Target, a bacteriocin-protection protein from Bacteroidota: METKDGKQAIYAKTRKDWRTWLSQNSQTEKSVWLILYHKKSDVQSVNLVEATEEALCFGWIDSLCKKRDAESYYLTFSHRNPKTSKWSKPNRERAERMIKENLMTEFGQKLIDIAKATGKWEPTDTEK

Starting design, a 64-residue minibinder: VSDYDDERELEFNGRSFEYYFDDGEARFPDFQEFARFFPQLTDDEMERINDYLEEQEELYRRAQ

The two are predicted to dock like this:
């Protein structure tokens, strides 16, 4: 198993592989590096759009990108902190789409419900 | 309510990305926009951005 700076780094060939990892690990692990290959690489991996969507479905959020090698990079994903996490407009829209598509899990929904109950979901944005 | 009063800006190669601190880590409200930009950079550019953000995280944590 690959590590980076002492933390687990994982590779997911497909969106389904990433979702499977999240379903098994997202509620017990605190953080992981996800390895993504550039579009120009011959190696397939879950792509950025898919990775972000699935993470949100399990209550996880991205943070930083780091170079891995000439064809790949790392994305940090970690469990969203309900006390401090910001719900940006793109993330609110993404969450609503995941709900409509029946991809949202109870774990992601729990964090949304907490954000709504504590005033963290909708700042002064009037879009909804 | 999130703390938007601590917003910061990363400007690089004519692009600008808002970020903020959460649990002592820099986060981007529109992460996918930044994450599409990042892999297009040279190795040196990626390292400079990472070094910059890590330094900003350290300064933020020391000011707490």
């Amino acid at each position: 198993m690959e590590t980076k700076d002492g933390k687990q780094a994982i590779y997911a060939k497909t969106r389904k592989d990433w979702r499977t990892w999240l379903s098994q690990n997202s509620q017990t692990e605190k953080s992981v590096w996800l390895i993504l290959y550039h579009k120009k690489s011959d190696v397939q991996s879950v792509n950025l759009v898919e990775a972000t969507e699935e993470a949100l479905c399990f209550g996880w959020i991205d943070s930083l990108c780091k170079k891995r090698d000439a064809e790949s990079y790392y994305l940090t994903f970690s469990h969203r902190n309900p006390k401090t996490s910001k719900w940006s407009k793109p993330n609110r829209e993404r969450a609503e789409r995941m709900i409509k598509e029946n991809l949202m899990t109870e774990f992601g929904q729990k964090l949304i419900d907490i954000a709504k109950a504590t005033g963290k979901w909708e700042p002064t944005d009037t879009e909804k | 309510v999130s703390d938007y009063d601590d917003e910061r800006e990363l400007e690089f190669n004519g692009r600008s990305f808002e970020y903020y601190f959460d649990d002592g880590e820099a986060r981007f409200p529109d992460f996918q926009e930044f994450a599409r930009f990042f892999p297009q950079l040279t190795d040196d550019e990626m390292e400079r951005i990472n070094d910059y953000l890590e330094e900003q995280e350290e300064l933020y944590r020391r000011a707490q």

The site centred on the target strand from Ile61 to Lys67, flanked by a helix carrying Leu48 and a loop around Lys86. The binder met it with two helices, the edge of its sheet and nearby loops. All structures and binding changes described here were predicted by computation, not observed. Every mutation was in the binder.

## Mutant 1

Predicted binding was reduced by p.Glu25Ala, p.Arg27Gly and p.Phe31Leu. On binder strand 3, Glu25 had hydrogen-bonded to target Ser63 and Arg27 to the target Asp62 backbone, while Phe31 in helix 1 lay against target Asp62, Ser63, Cys65 and Leu75. The mutant could not be placed reliably, perhaps because those polar side chains were gone.

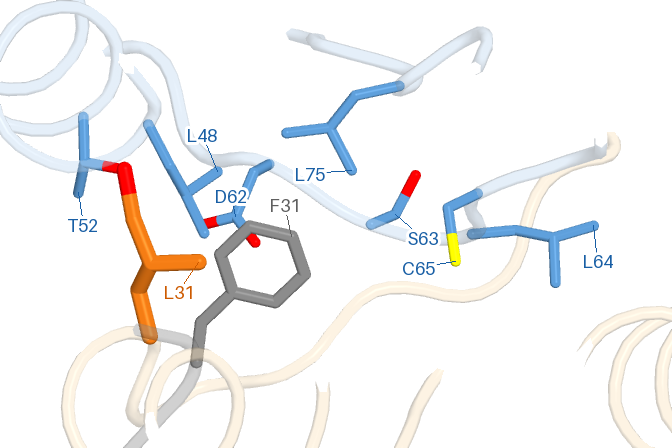
p.Phe31Leu, with the old side chain gray, the new one orange and target residues, including Asp62 and Leu75, blue. Each close-up shows one of several predicted models, with close polar atoms joined by dashes; the text goes by what most predictions agree on, which may be fewer bonds.

## Mutant 2

The combination p.Phe31Asn, p.Pro39Ala and p.Asn50Tyr was inferior to the start by the score, with no dependable pose. Binder Pro39 had touched target His38 and Tyr73, and Asn50 in helix 2 had hydrogen-bonded to the target Cys65 backbone. A polar asparagine may also have suited target Leu75 poorly.

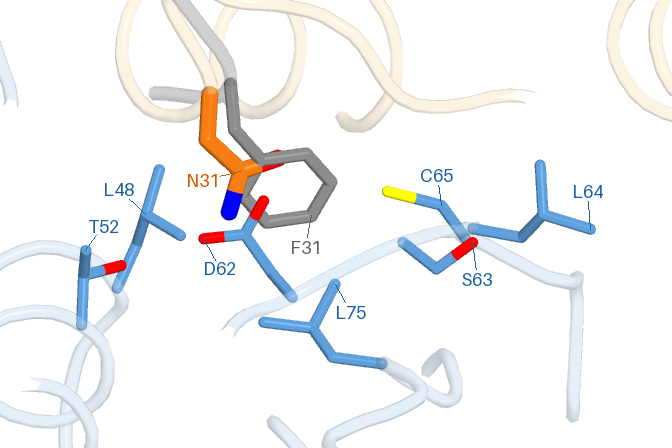
p.Phe31Asn, overlaid on the earlier pose, near target Cys65 and Leu75.

## Mutant 3

Together, p.Val1His, p.Asp22Tyr and p.Asp23Asn were predicted to be damaging. Binder Val1 had no lasting contact, but the aspartates had hydrogen-bonded to target Thr84 and Asn81. Tyrosine might have crowded that loop, although the new geometry was uncertain.

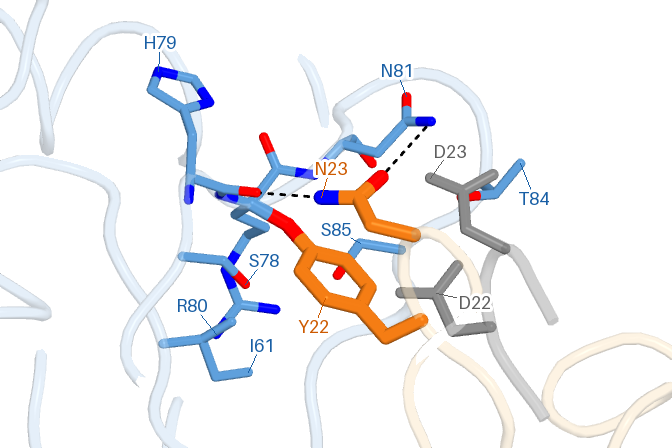
p.Asp22Tyr and p.Asp23Asn beside target Asn81, Thr84 and Ser85.

## Mutant 4

With p.Phe38Lys, p.Met46Gly, p.Glu54Ala and p.Glu57Asp, predicted binding was reduced and no clear pose emerged. Binder Phe38 had covered target Cys65 and Lys66, Met46 had met target Lys67, and Glu57 had grazed target Leu64. Adding positive charge while removing Glu54's salt bridge to target Lys66 plausibly disfavored this lysine-rich stretch.

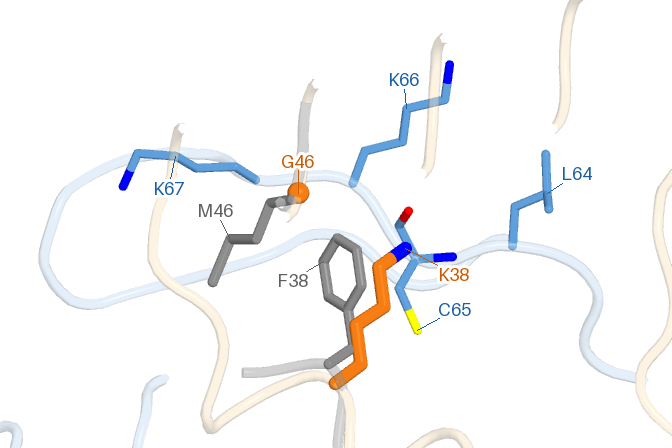
p.Phe38Lys and p.Met46Gly, overlaid on the earlier pose, along target Leu64 to Lys67.

## Mutant 5

The mutant carrying p.Tyr20Gln, p.Phe38Gln, p.Pro39Val and p.Met46Gly was inferior by the score. Tyr20 on binder strand 2 had rested on target Lys86 and bonded to its backbone. Losing two aromatic rings and a methionine probably cost packing, but the new contacts could not be established.

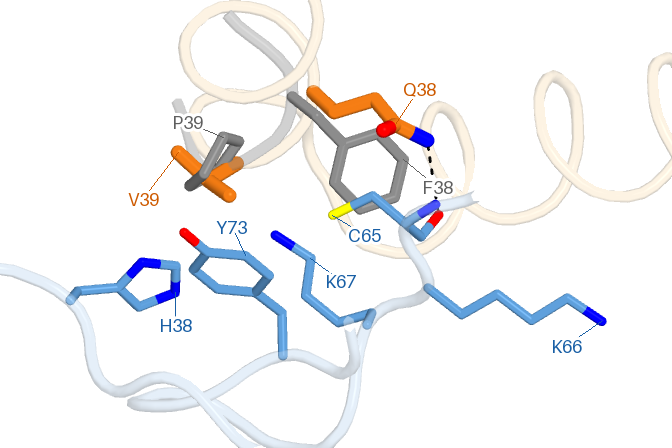
p.Phe38Gln and p.Pro39Val near target His38, Cys65 and Tyr73.

## Mutant 6

Introducing p.Asp22Leu, p.Phe34Tyr and p.Ala35Ile reduced predicted binding and left the placement unresolved. In binder helix 1, Phe34 had contacted target Cys65, and Ala35 target Leu48. Leucine's side chain could not hydrogen-bond to target Thr84, one possible cause.

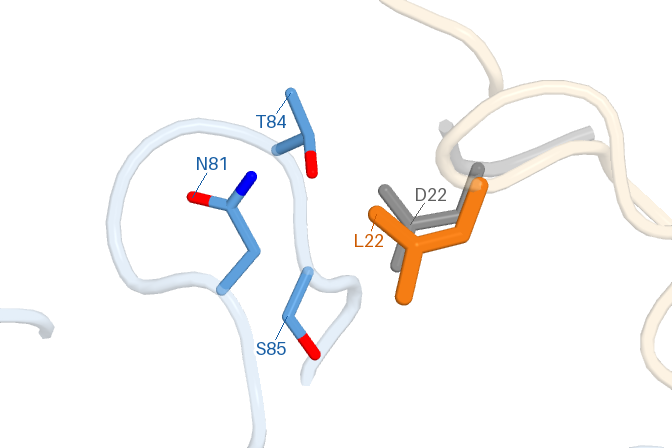
p.Asp22Leu, overlaid on the earlier pose, beside target Asn81, Thr84 and Ser85.

## Mutant 7

The set p.Phe31Ala, p.Asp43Glu and p.Asn50Asp was predicted to be damaging. Binder Asp43 had formed a salt bridge with target Lys67, near Asn50's bond to target Cys65. No trustworthy pose resulted, but alanine would be expected to leave much of the ring's space empty.

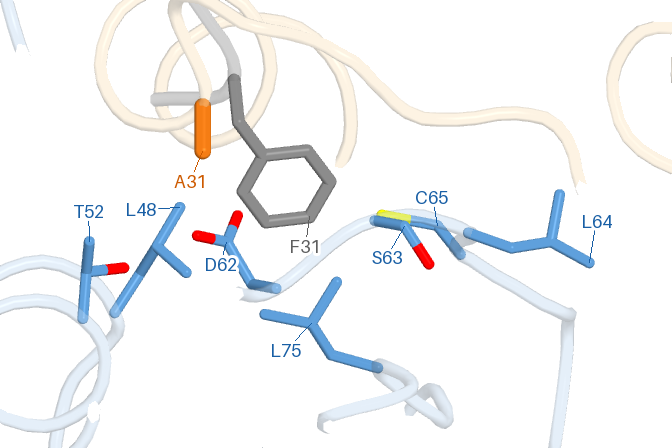
p.Phe31Ala facing target Asp62, Ser63, Cys65 and Leu75.

## Mutant 8

By the score, p.Asp22Leu, p.Ala26Ser and p.Asn50Gly gave an inferior design, whose position was unsettled. The original residues had hydrogen-bonded to target Thr84, Ser63 and Cys65 respectively, Ala26 through its backbone. Glycine may also have loosened binder helix 2.

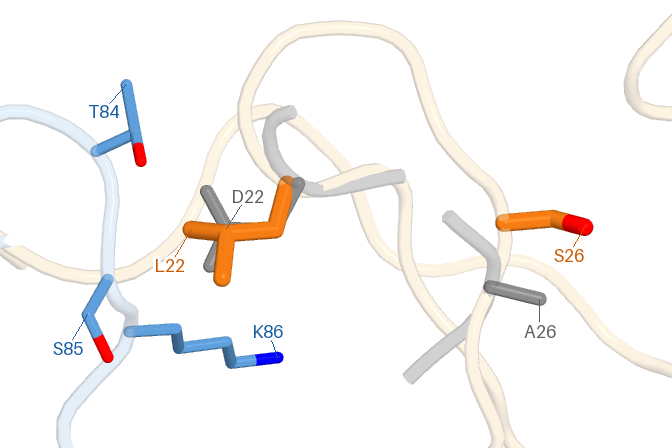
p.Asp22Leu and p.Ala26Ser, overlaid on the earlier pose, with target Thr84 to Lys86.

## Mutant 9

Predicted binding was reduced with p.Asp22Thr, p.Phe31Tyr, p.Gln32Arg and p.Leu53Val, so the start remained the best design so far. Binder Gln32 had nestled among target Leu48, Val49, Thr52 and Arg94, while Leu53 only brushed target Leu64. Repulsion between the new arginine and target Arg94 was conceivable, though no reliable pose supported it.

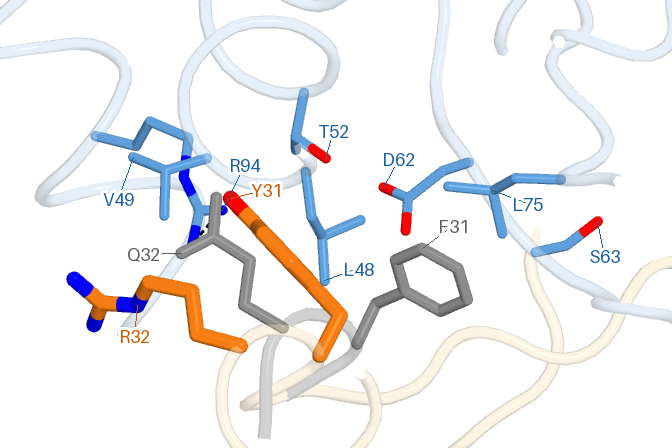
p.Phe31Tyr and p.Gln32Arg near target Thr52, Leu75 and Arg94.

## Mutant 10

Together, p.Phe31Ile, p.Gln32His and p.Ala35Ile improved predicted binding and were carried forward. Binder Ile31 kept target Asp62 and Leu75 but gave up Ser63 and Cys65, while Ile35 reached beyond target Leu48 to Cys65 and Tyr73. Binder His32 hydrogen-bonded to target Arg94 instead of Thr52.

Elsewhere, binder Asp30 gained a salt bridge to target Arg94, Leu53 settled onto target Leu64, and Pro39 left target Tyr73. Spreading nonpolar bulk along helix 1 may have helped, though no mutation was tested alone.

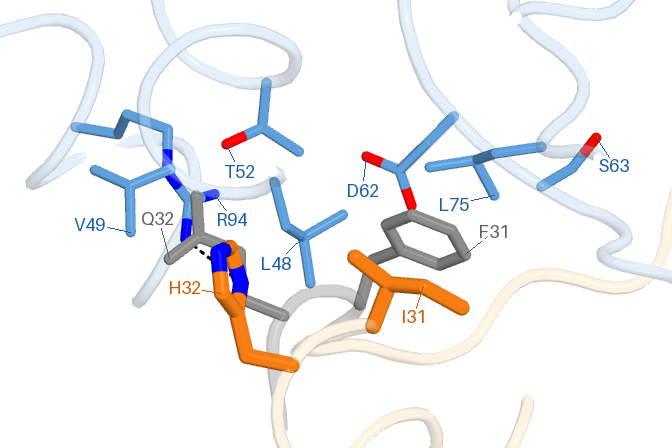
p.Phe31Ile and p.Gln32His near target Leu48, Leu75 and Arg94.

## Mutant 11

The mutations p.Ser2Pro, p.Glu9Thr and p.Gln40Ser were predicted to be tolerated, roughly matching mutant 10, and were not retained. None of these positions engaged the target consistently before or after, which probably explained the result.

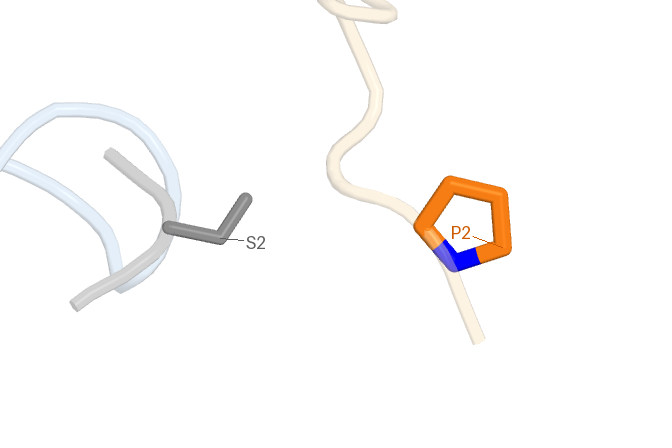
p.Ser2Pro, with the old binder overlaid on the new pose and no target residue nearby.

## Mutant 12

Combining p.Asp23Gln, p.Phe34Trp, p.Ile35Met and p.Met46Gln gave a design far inferior to mutant 10 by the score, without a credible pose. Binder Asp23 had bonded to target Asn81, and Met46 had lain along target Lys66 and Lys67. Binder Phe34 and Ile35 had converged on target Cys65, where larger or longer replacements may have fitted badly.

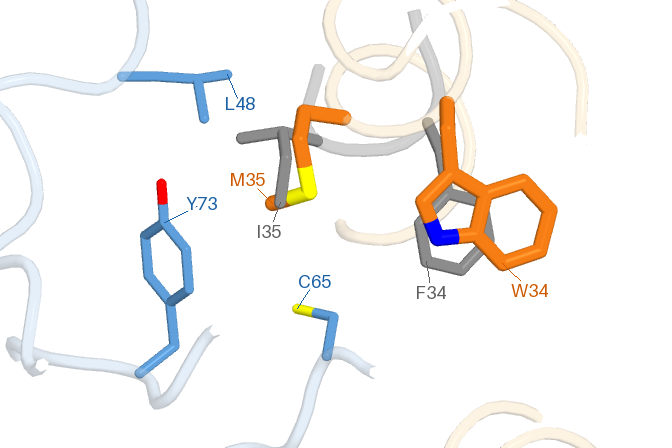
p.Ile35Met and p.Phe34Trp beside target Leu48, Cys65 and Tyr73.

## Mutant 13

With p.Pro39Ile, p.Leu53Phe and p.Arg62Ala, predicted binding was greatly improved, making this the best design so far. Binder Ile39 packed against target His38 and Tyr73, where proline had lost steady contact. Binder Phe53 stayed on target Leu64 with a broader side chain, and position 62 remained off the interface. Added nonpolar packing on both helices was a likely explanation.

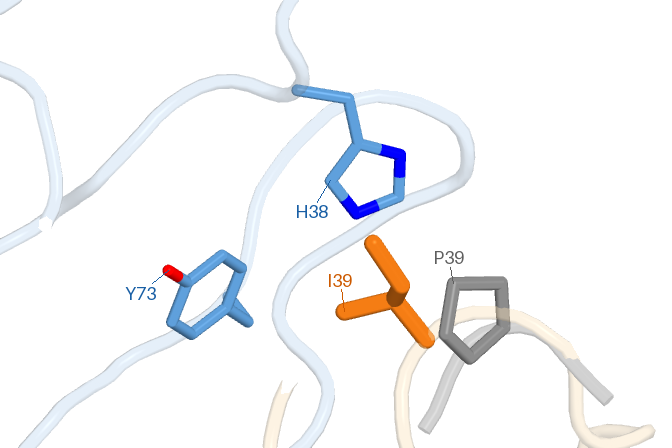
p.Pro39Ile beside target His38 and Tyr73.

## Mutant 14

Adding p.Ser2Pro, p.Arg36Lys and p.Asn50Asp to mutant 13 was predicted to be severely damaging, and the pose became uncertain. Of these binder positions, only Asn50 had steadily engaged the target, at Lys66 and the Cys65 backbone. The contacts alone did not explain so large a loss.

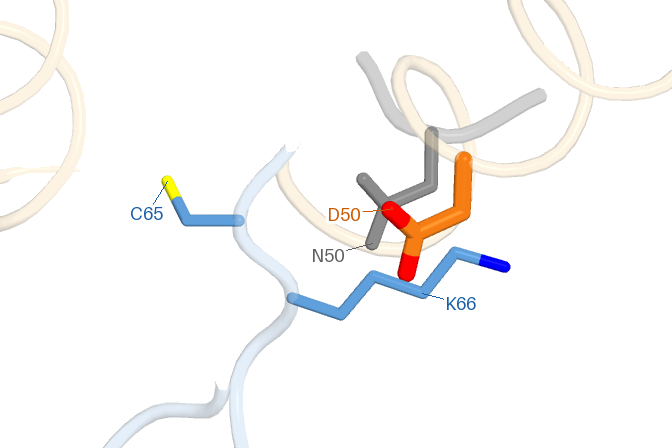
p.Asn50Asp beside target Cys65 and Lys66.

## Mutant 15

The mutant with p.Ser2Pro, p.Met46Gln, p.Asn50Asp and p.Glu54Asp was superior to mutant 13 by the score and replaced it. Binder Asp50 hydrogen-bonded to the target backbone at Lys67 instead of Cys65, and Asp54 formed a salt bridge with target Lys66, which Glu54 had by then only skimmed. Binder Gln46 stayed against target Lys67, and Pro2 grazed target Lys86.

Binder Glu25 gained a bond to target Ser78, although Asp43 lost target Lys67 and Arg27 its bond to target Asp62. Since p.Ser2Pro and p.Asn50Asp also appeared in mutant 14, their effect may have depended on the accompanying mutations.

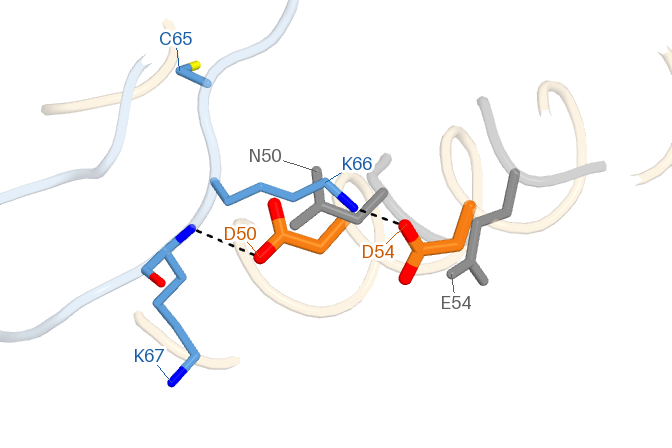
p.Asn50Asp and p.Glu54Asp along target Cys65, Lys66 and Lys67.

## Mutant 16

Relative to mutant 15, p.Arg27Leu, p.Phe38Ile and p.Phe53Ile sharply reduced predicted binding and yielded no convincing pose. Binder Arg27 had lain on target Ile61 and hydrogen-bonded to target Ser63, while the phenylalanines had covered target Leu64 through Lys67. The shorter aliphatic replacements may have lacked the reach.

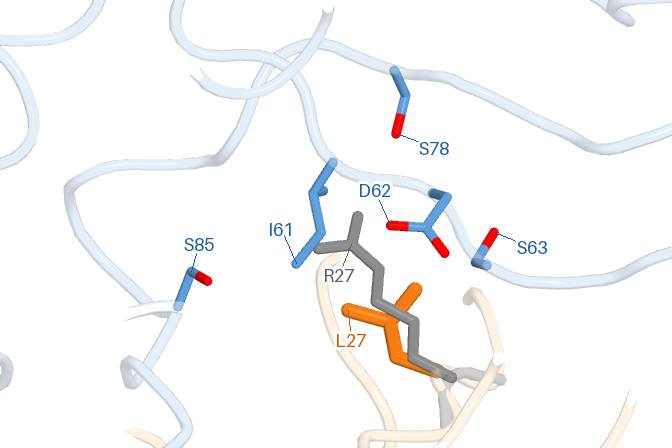
p.Arg27Leu near target Ile61, Asp62 and Ser63.

## Mutant 17

The trio p.Asp3Lys, p.Arg27Glu and p.Phe53Leu was far inferior to mutant 15 by the score. Binder Lys3 lost the aspartate's contacts with target Lys86 and Glu127. Binder Glu27 kept target Ile61 but lost Ser63, and may have been repelled by target Asp62. Binder Leu53 still met target Leu64. Hydrogen bonds gained elsewhere, to target Lys86 and Thr84, apparently did not compensate.

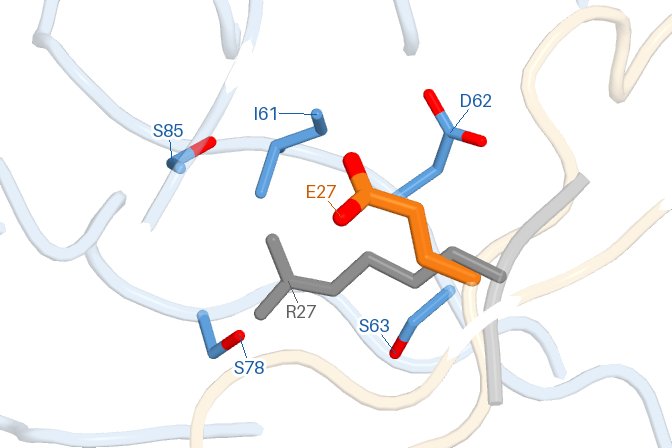
p.Arg27Glu near target Ile61, Asp62 and Ser63.

## Mutant 18

Applied to mutant 15, p.Arg27Thr, p.Asp30Glu and p.Gln46Phe were predicted to be strongly damaging. Binder Thr27 scarcely reached target Ile61 to Ser63, and Glu30 in the following loop nearly lost target Pro90, though Phe46 kept target Lys67. Binder Glu25 and Ala26 also lost target Ser78 and Leu64 respectively, suggesting that strand 3 had loosened.

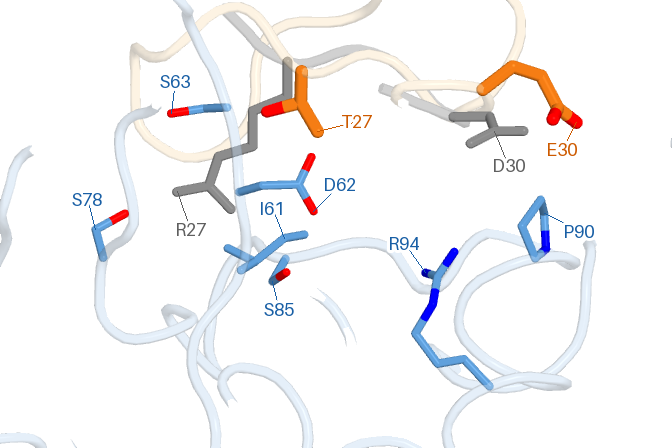
p.Arg27Thr and p.Asp30Glu with target Ile61, Ser63, Pro90 and Arg94.

## What the predictions favored

Mutant 15 was the best overall, far superior to the start by the score: VPDYDDERELEFNGRSFEYYFDDGEARFPDIHEFIRFFIQLTDDEQERIDDYFDEQEELYRAAQ

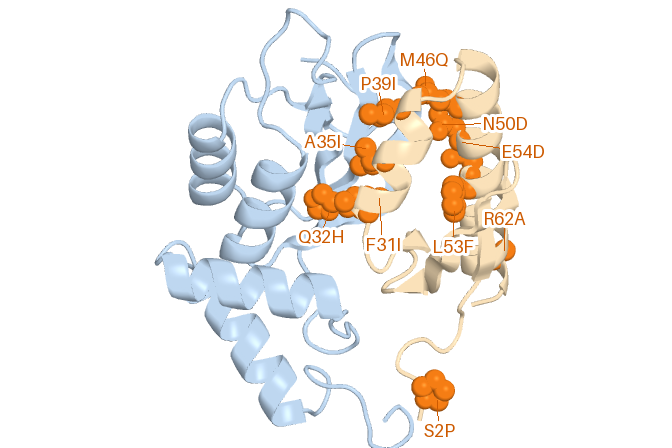
The final complex, with the target pale blue, the binder pale orange and side chains that differ from the start as orange spheres.

The predictions favored a nonpolar face on binder helix 1, with isoleucine at 31, 35 and 39 and phenylalanine at 34 and 38, covering target His38, Leu48, Cys65, Tyr73 and Leu75. Beside it, binder His32 offered a hydrogen bond to target Arg94. On helix 2, they favored an aromatic residue at 53 over target Leu64, and short acids at 50 and 54, together with Gln46, facing target Lys66 and Lys67. The binder's polar edge kept aspartates at 22 and 23 for target Ser85 and Asn81, with Glu25 and Arg27 around target Ser63.

Because mutations came in groups, the cautions were inferences. The predictions argued against replacing binder Arg27, Asp22, Asp23 or Phe38, placing a tiny or polar residue at 31, putting glycine in helix 2, or adopting Asp50 without its neighboring changes.